# Editing a nanobody against 6-carboxy-5,6,7,8-tetrahydropterin synthase

The target is 6-carboxy-5,6,7,8-tetrahydropterin synthase from Gammaproteobacteria.

Target sequence: MYSIITKVTYEYAHRLMYHQGKCRHVHGHSGEVTVELTASVLNENGFVMDFNDIKTPLKQWINEHWDHAYLANRHDPLLPTLQANGMKIFIFDAEPSAEVMAAFLYWKINDFITRPEVRVKRVTVRETCTGSASYEPEHH

Starting nanobody, numbered sequentially along the chain: QVQLQESGGGLVQAGGSLRLSCVASGRPFSGSISVWFRQAPGKERKFVAAIFGEDISYAESVKGRFTISRDNAKNTVHLQMNSLKPEDTAVYYCHSYLFSTLKHYWGKGTQVTVSS

Predicted complex (target, then binder):
Amino acid sequence: MYSIITKVTYEYAHRLMYHQGKCRHVHGHSGEVTVELTASVLNENGFVMDFNDIKTPLKQWINEHWDHAYLANRHDPLLPTLQANGMKIFIFDAEPSAEVMAAFLYWKINDFITRPEVRVKRVTVRETCTGSASYEPEHH
Amino acid sequence: QVQLQESGGGLVQAGGSLRLSCVASGRPFSGSISVWFRQAPGKERKFVAAIFGEDISYAESVKGRFTISRDNAKNTVHLQMNSLKPEDTAVYYCHSYLFSTLKHYWGKGTQVTVSS
Repeated sequence: MYSIITKVTYEYAHRLMYHQGKCRHVHGHSGEVTVELTASVLNENGFVMDFNDIKTPLKQWINEHWDHAYLANRHDPLLPTLQANGMKIFIFDAEPSAEVMAAFLYWKINDFITRPEVRVKRVTVRETCTGSASYEPEHH
Repeated sequence: QVQLQESGGGLVQAGGSLRLSCVASGRPFSGSISVWFRQAPGKERKFVAAIFGEDISYAESVKGRFTISRDNAKNTVHLQMNSLKPEDTAVYYCHSYLFSTLKHYWGKGTQVTVSS
């Protein structure tokens, strides 16, 4: 089993509407996502996958959707005001915690994988101020 | 207690279609990530499709042929499988990660067999 790791950084704002304490208020982070990919066999160039073949589309997707965006729960009452003012928004069907962000990216990254031998092993979302959360599905 | 039950599998000729359903009991699919996996005999379980809110992802091998969808009123996730190929033969599993419980849930699977 072979593995590679790539990282992308971005700036975002969010809030966790139902949490006690400071996180219920809008606040921002310099975020970092770390993606680990694995494969059982290497390609003809001796790679799991060329780093640029995963990093480039991942960075492009993050730049388009999360970077400089407000990450929001679909039920966030701030959404109509932010949308009316033309703010960049990304909507989740849950609280936009680091855990939810990691789980979302874990499955989204499959859109960028073009080899059947390559799997997403783990996604880690780091909030430089508060720590990190990782997601990988339970194995059966 | 959350339970997932798949249905809609069966035998179909190559080029045919099937529609899989996964019904959840105990908790709604809203606020979850729902995923279809498949496992061919002697192989590892592989990702097929995922849905989270309005965001959808597919494995490369099924893009353009399979469509995942969710019906929150019926608490059901579907996988519409068109243009089926013999290599799509597998047991298909419904999986859900619920953010309200922070737990993973698996169905028992449904067999799909595509004959040439």

All structures and effects described here come from computational prediction, and none has been confirmed by experiment.

## Step 1: D55Y

Replacing the nanobody's D55 with tyrosine is predicted to weaken binding. This CDR2 aspartate rests against target F104 and forms a salt bridge with target K108. With tyrosine, the complex can no longer be modelled confidently, perhaps because a bulky, neutral ring cannot supply the charge pairing. The starting design remains the current lead.

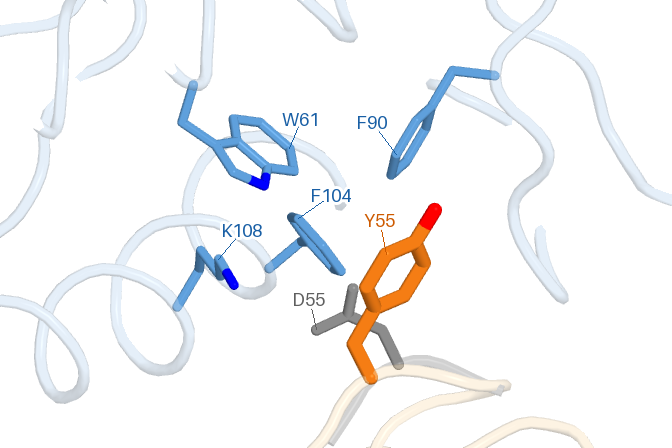
D55Y near target W61, F90, F104 and K108, with the old side chain in gray, the new one in orange and target residues in blue. Throughout, dashed lines are the polar contacts of just the one model drawn; the description keeps to bonds found in a majority of the models.

## Step 2: S30K

S30K, in CDR1, is predicted to be damaging and is dropped. The serine only grazes target D93. Lysine might seem a natural partner for that acid, but the variant has no reliable placement on the target. Its long side chain may be hard to accommodate here.

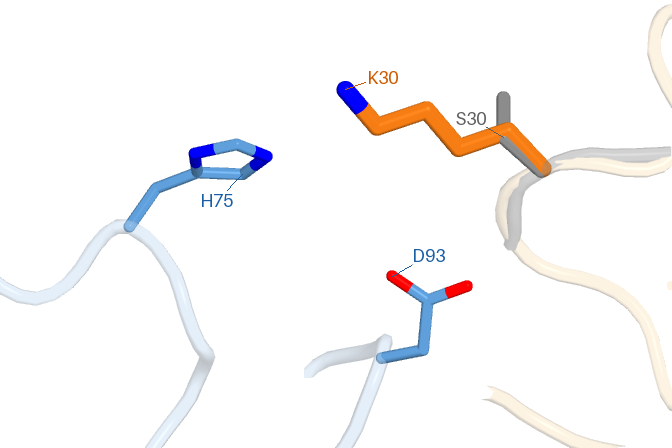
S30K laid onto the earlier design's pose, near target H75 and D93.

## Step 3: S30G

Glycine at the same position is predicted to be tolerated. It brushes target D93 just as serine does, and nanobody E60 picks up a contact with target T114. The serine hydroxyl therefore seems dispensable, but removing it brings no clear gain, so S30 stays.

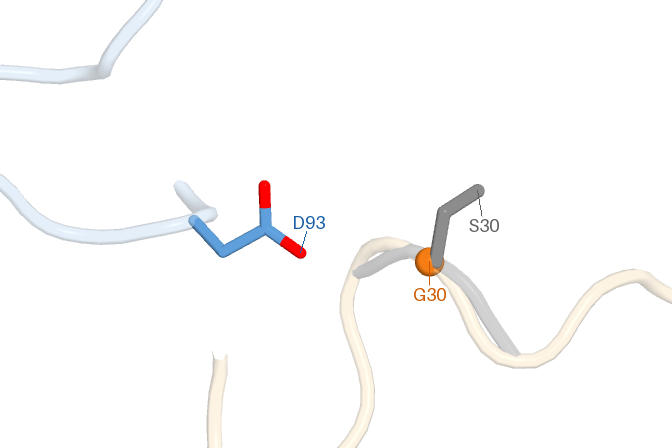
S30G beside target D93.

## Step 4: G31H

With G31H, the modelled interface deteriorates sharply. This CDR1 glycine hydrogen bonds to target D93 through its backbone, whereas the histidine variant finds no dependable binding position. The close approach may require glycine's small size or backbone flexibility. G31 is retained.

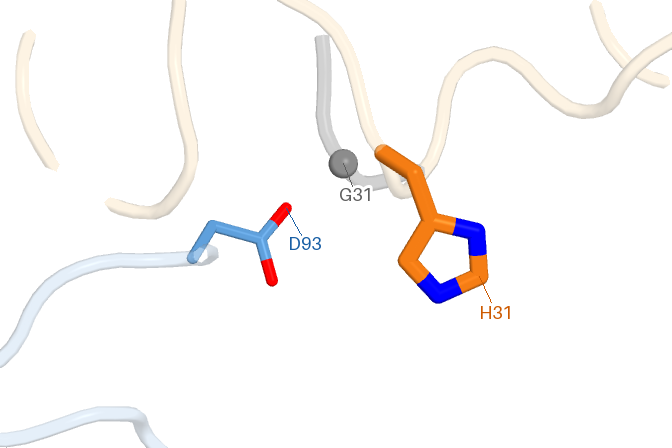
G31H superimposed on the earlier design's pose, beside target D93.

## Step 5: I56T

The CDR2 replacement I56T is predicted to strengthen binding. Isoleucine makes only glancing contact with target K108 and D111, while threonine's backbone hydrogen bonds to K108. Nanobody S57 now also packs against K108, and nanobody K63 against D111, although the salt bridge from nanobody E44 to target R119 is lost.

Because the new bond uses the backbone, the smaller, more polar residue probably helps by letting CDR2 settle against the target helix. This design becomes the current lead.

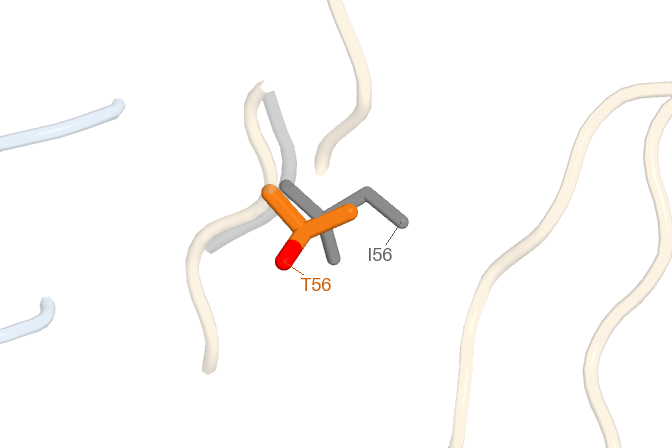
I56T, with no target residue close enough to be drawn.

## Step 6: H104D

H104D, in CDR3, is predicted to weaken binding. In the current lead, the histidine lies against target E138. Aspartate hydrogen bonds to target Y135 and the backbone of E138, and packs against P137 and E138. Nanobody G53 and Y97 also gain contacts, with target D93 and A103 respectively.

However, the S57 and K63 packing from step 5 disappears. The gains may come at the cost of the fit along the helix, and the replacement is set aside.

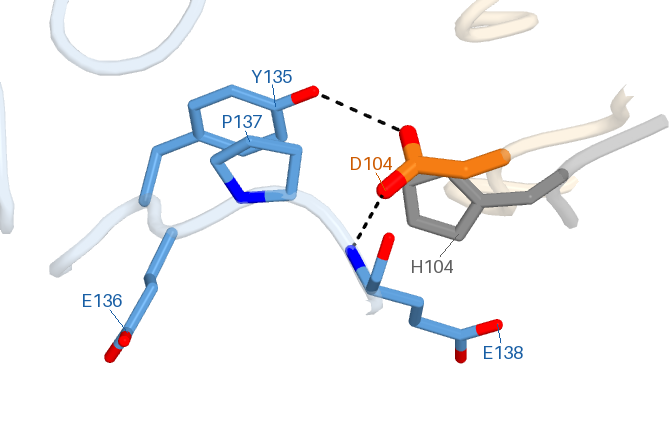
H104D near target Y135, E136, P137 and E138.

## Step 7: F52W

Swapping F52 for tryptophan is predicted to be severely damaging. This CDR2 phenylalanine nestles among target F92, D93, V100 and F104, a largely hydrophobic patch. Tryptophan leaves the model unable to position the nanobody with confidence, which suggests that the site has little room for a larger ring system. F52 stays.

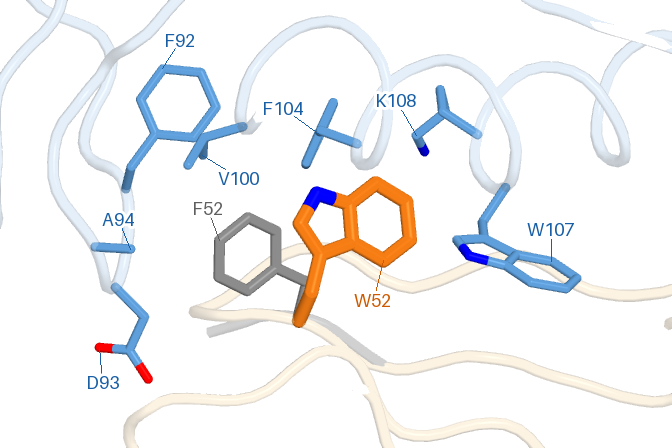
F52W laid onto the earlier design's pose, with target F92, D93, A94, V100, F104, W107 and K108.

## Step 8: S57W

The modelled interface deteriorates with S57W. Serine, in CDR2, hydrogen bonds to the backbone of target W107 and packs against K108. Tryptophan also makes both contacts and adds packing on target F104 and W107. Elsewhere, the E44 salt bridge returns and nanobody L102 reaches target E99.

Its neighbours suffer, though: nanobody D55 loses its salt bridge to K108, and T56 and Y58 lose their backbone hydrogen bonds to target K108 and D111. The extra packing apparently cannot pay for that polar network, so serine is kept.

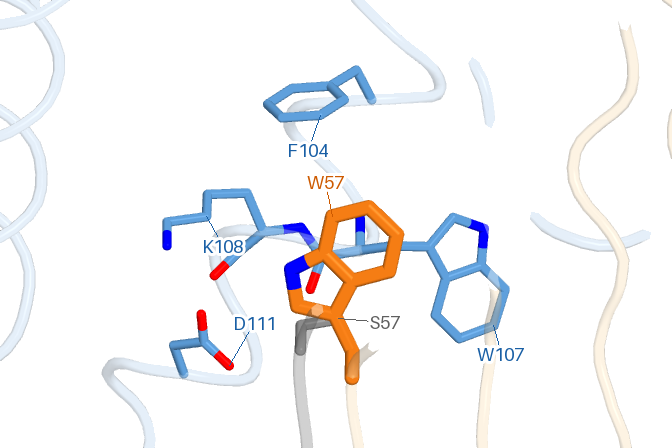
S57W among target F104, W107, K108 and D111.

## Step 9: Y97H

Y97H is predicted to be advantageous and gives a new current lead. Both rings at this CDR3 position pack against target Y135, so the differences appear elsewhere. Nanobody G31 gains a backbone-to-backbone hydrogen bond with target D93, and F52 extends its contacts to target A94. The smaller ring may let the nanobody sit closer to that target loop.

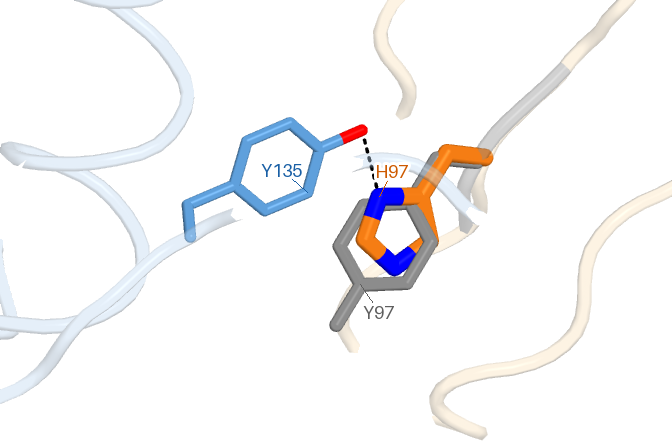
Y97H next to target Y135.

## Step 10: H95W

Putting tryptophan in place of H95 is predicted to strengthen binding. The histidine, at the base of CDR3, has no consistent contact with the target. Tryptophan reaches target W107, which nanobody I33, V35, F37, F47 and A50 already surround in the starting design.

Extending this hydrophobic cluster plausibly outweighs the loss of a G31 hydrogen bond to target D93 and of the F52 contact with A94. The current lead now carries I56T, Y97H and H95W.

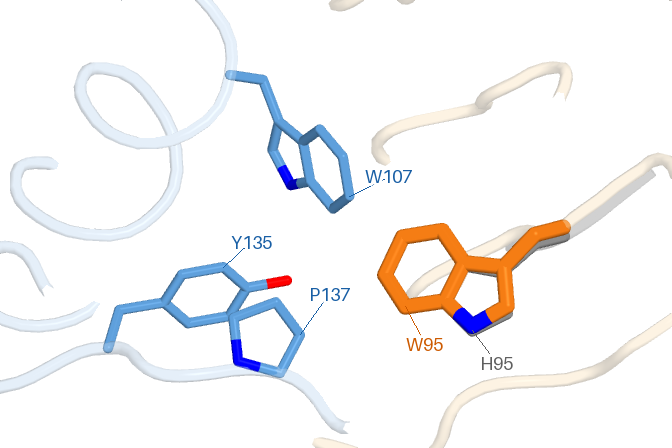
H95W with target W107, Y135 and P137.

## Step 11: S57L

S57L is predicted to weaken binding greatly and is discarded. In place of serine's hydrogen bond to the target W107 backbone and its packing on K108, there is no trustworthy model of the complex. Together with S57W, this suggests that a small polar residue suits the position. Size alone does not explain the severity, since the larger tryptophan costs less in its earlier background.

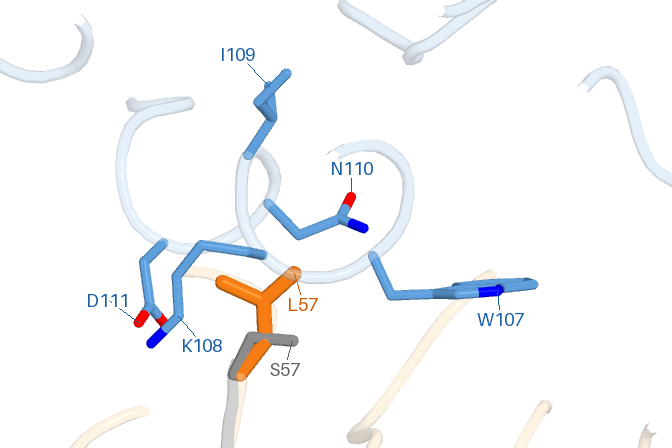
S57L superimposed on the earlier design's pose, near target W107, K108, I109, N110 and D111.

## Step 12: H104D

H104D, now made alongside H97 and W95, improves the modelled interface and joins the current lead. In this background the histidine has no stable target contact, and aspartate ends up near target E138, a like charge that would normally repel it.

Nanobody S57 gains packing on target D111, and W106 on target H139. Meanwhile nanobody R45, E60 and H97 lose contacts with target H140, T114 and Y135, respectively. These shifts do not clearly explain the gain, but the contrast with step 6 shows that a replacement's predicted effect can depend on the surrounding sequence.

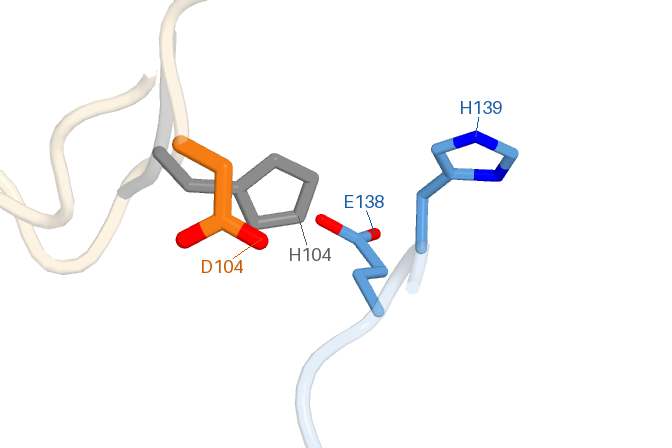
H104D near target E138 and H139.

## Step 13: E54D

Shortening E54 to aspartate leaves predicted binding essentially unchanged. The CDR2 glutamate hardly reaches target R74, whereas aspartate forms a salt bridge with it. Nanobody W106 also shifts from target H139 to H140. A salt bridge to a loop may add little if water competes for both charges. E54 is kept.

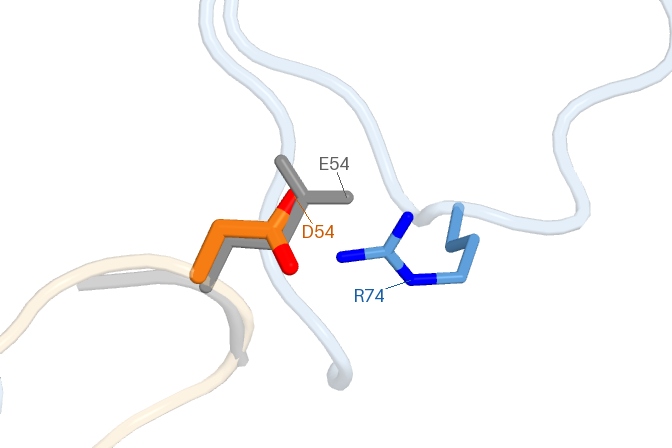
E54D beside target R74.

## Step 14: W95T

W95T is predicted to be damaging. Threonine, like the original histidine, makes no lasting contact with the target, so this position's packing on target W107 is lost. Nanobody H97 regains target Y135, but D55 and S57 lose packing on target K108 and D111. Reaching W107 from here appears to take a large side chain, and tryptophan stays.

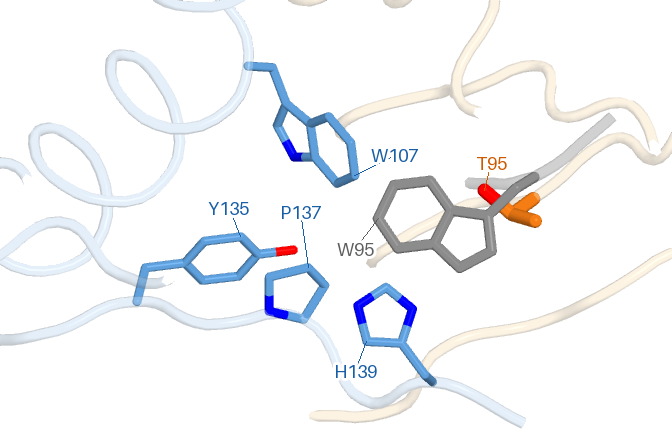
W95T with target W107, Y135, P137 and H139.

## Step 15: K103R

The CDR3 replacement K103R is predicted to be neutral. Neither side chain engages the target consistently, and both carry a positive charge, so little changes. The current lead keeps lysine.

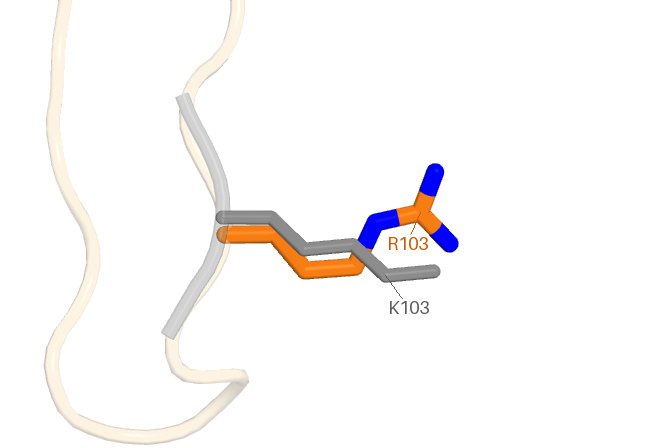
K103R, with no target residue near enough to be shown.

## Step 16: L102R

L102R, also in CDR3, is predicted to be tolerated, with no clear benefit. Neither leucine nor arginine holds a contact with the target, which probably explains why such different chemistry matters so little. Nanobody W106 again trades target H139 for H140, and the replacement is not carried forward.

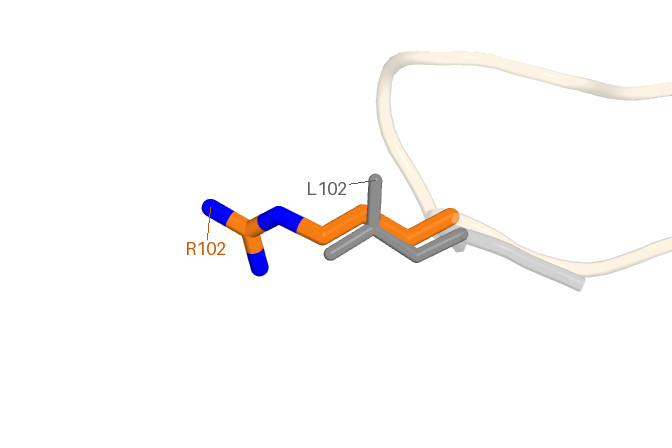
L102R, with no target residue within drawing range.

## The resulting design

The best design is the one from step 12, combining I56T, H95W, Y97H and H104D. Its interface is modelled with confidence, and it is predicted to bind far more strongly than the starting nanobody.

Final sequence: QVQLQESGGGLVQAGGSLRLSCVASGRPFSGSISVWFRQAPGKERKFVAAIFGEDTSYAESVKGRFTISRDNAKNTVHLQMNSLKPEDTAVYYCWSHLFSTLKDYWGKGTQVTVSS

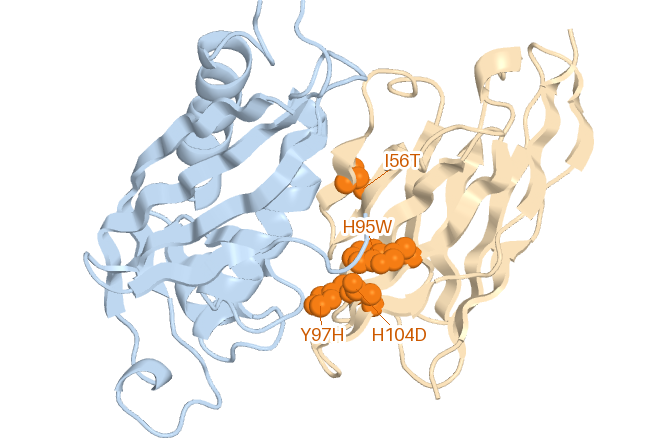
The whole final complex, with the target in pale blue, the nanobody in pale orange and side chains that differ from the start as orange spheres.

## What this target wants from a binder

The predictions favor a hydrophobic cradle around target W107, built from nanobody I33, V35, F37, F47 and A50 and extended by a large aromatic at 95. Next to it, nanobody F52 covers target F92, V100 and F104, while F99 meets target A94 and V100.

Along target W107, K108 and D111, they favor compact polar residues in CDR2: aspartate at 55, threonine at 56 and serine at 57, supported by K63 and the backbone of Y58. Salt bridges from nanobody R70 to target D93 and from E44 to target R119 complete the charge pairing.

In CDR3, histidine is preferred to tyrosine at 97, and aspartate at 104 is favored only in the background containing W95 and H97. Positions 102 and 103 accept arginine without benefit.

The predictions argue against added bulk at nanobody positions 30, 31, 52, 55 and 57, against shrinking W95, and against new contacts that come at the expense of CDR2's fit along the target helix.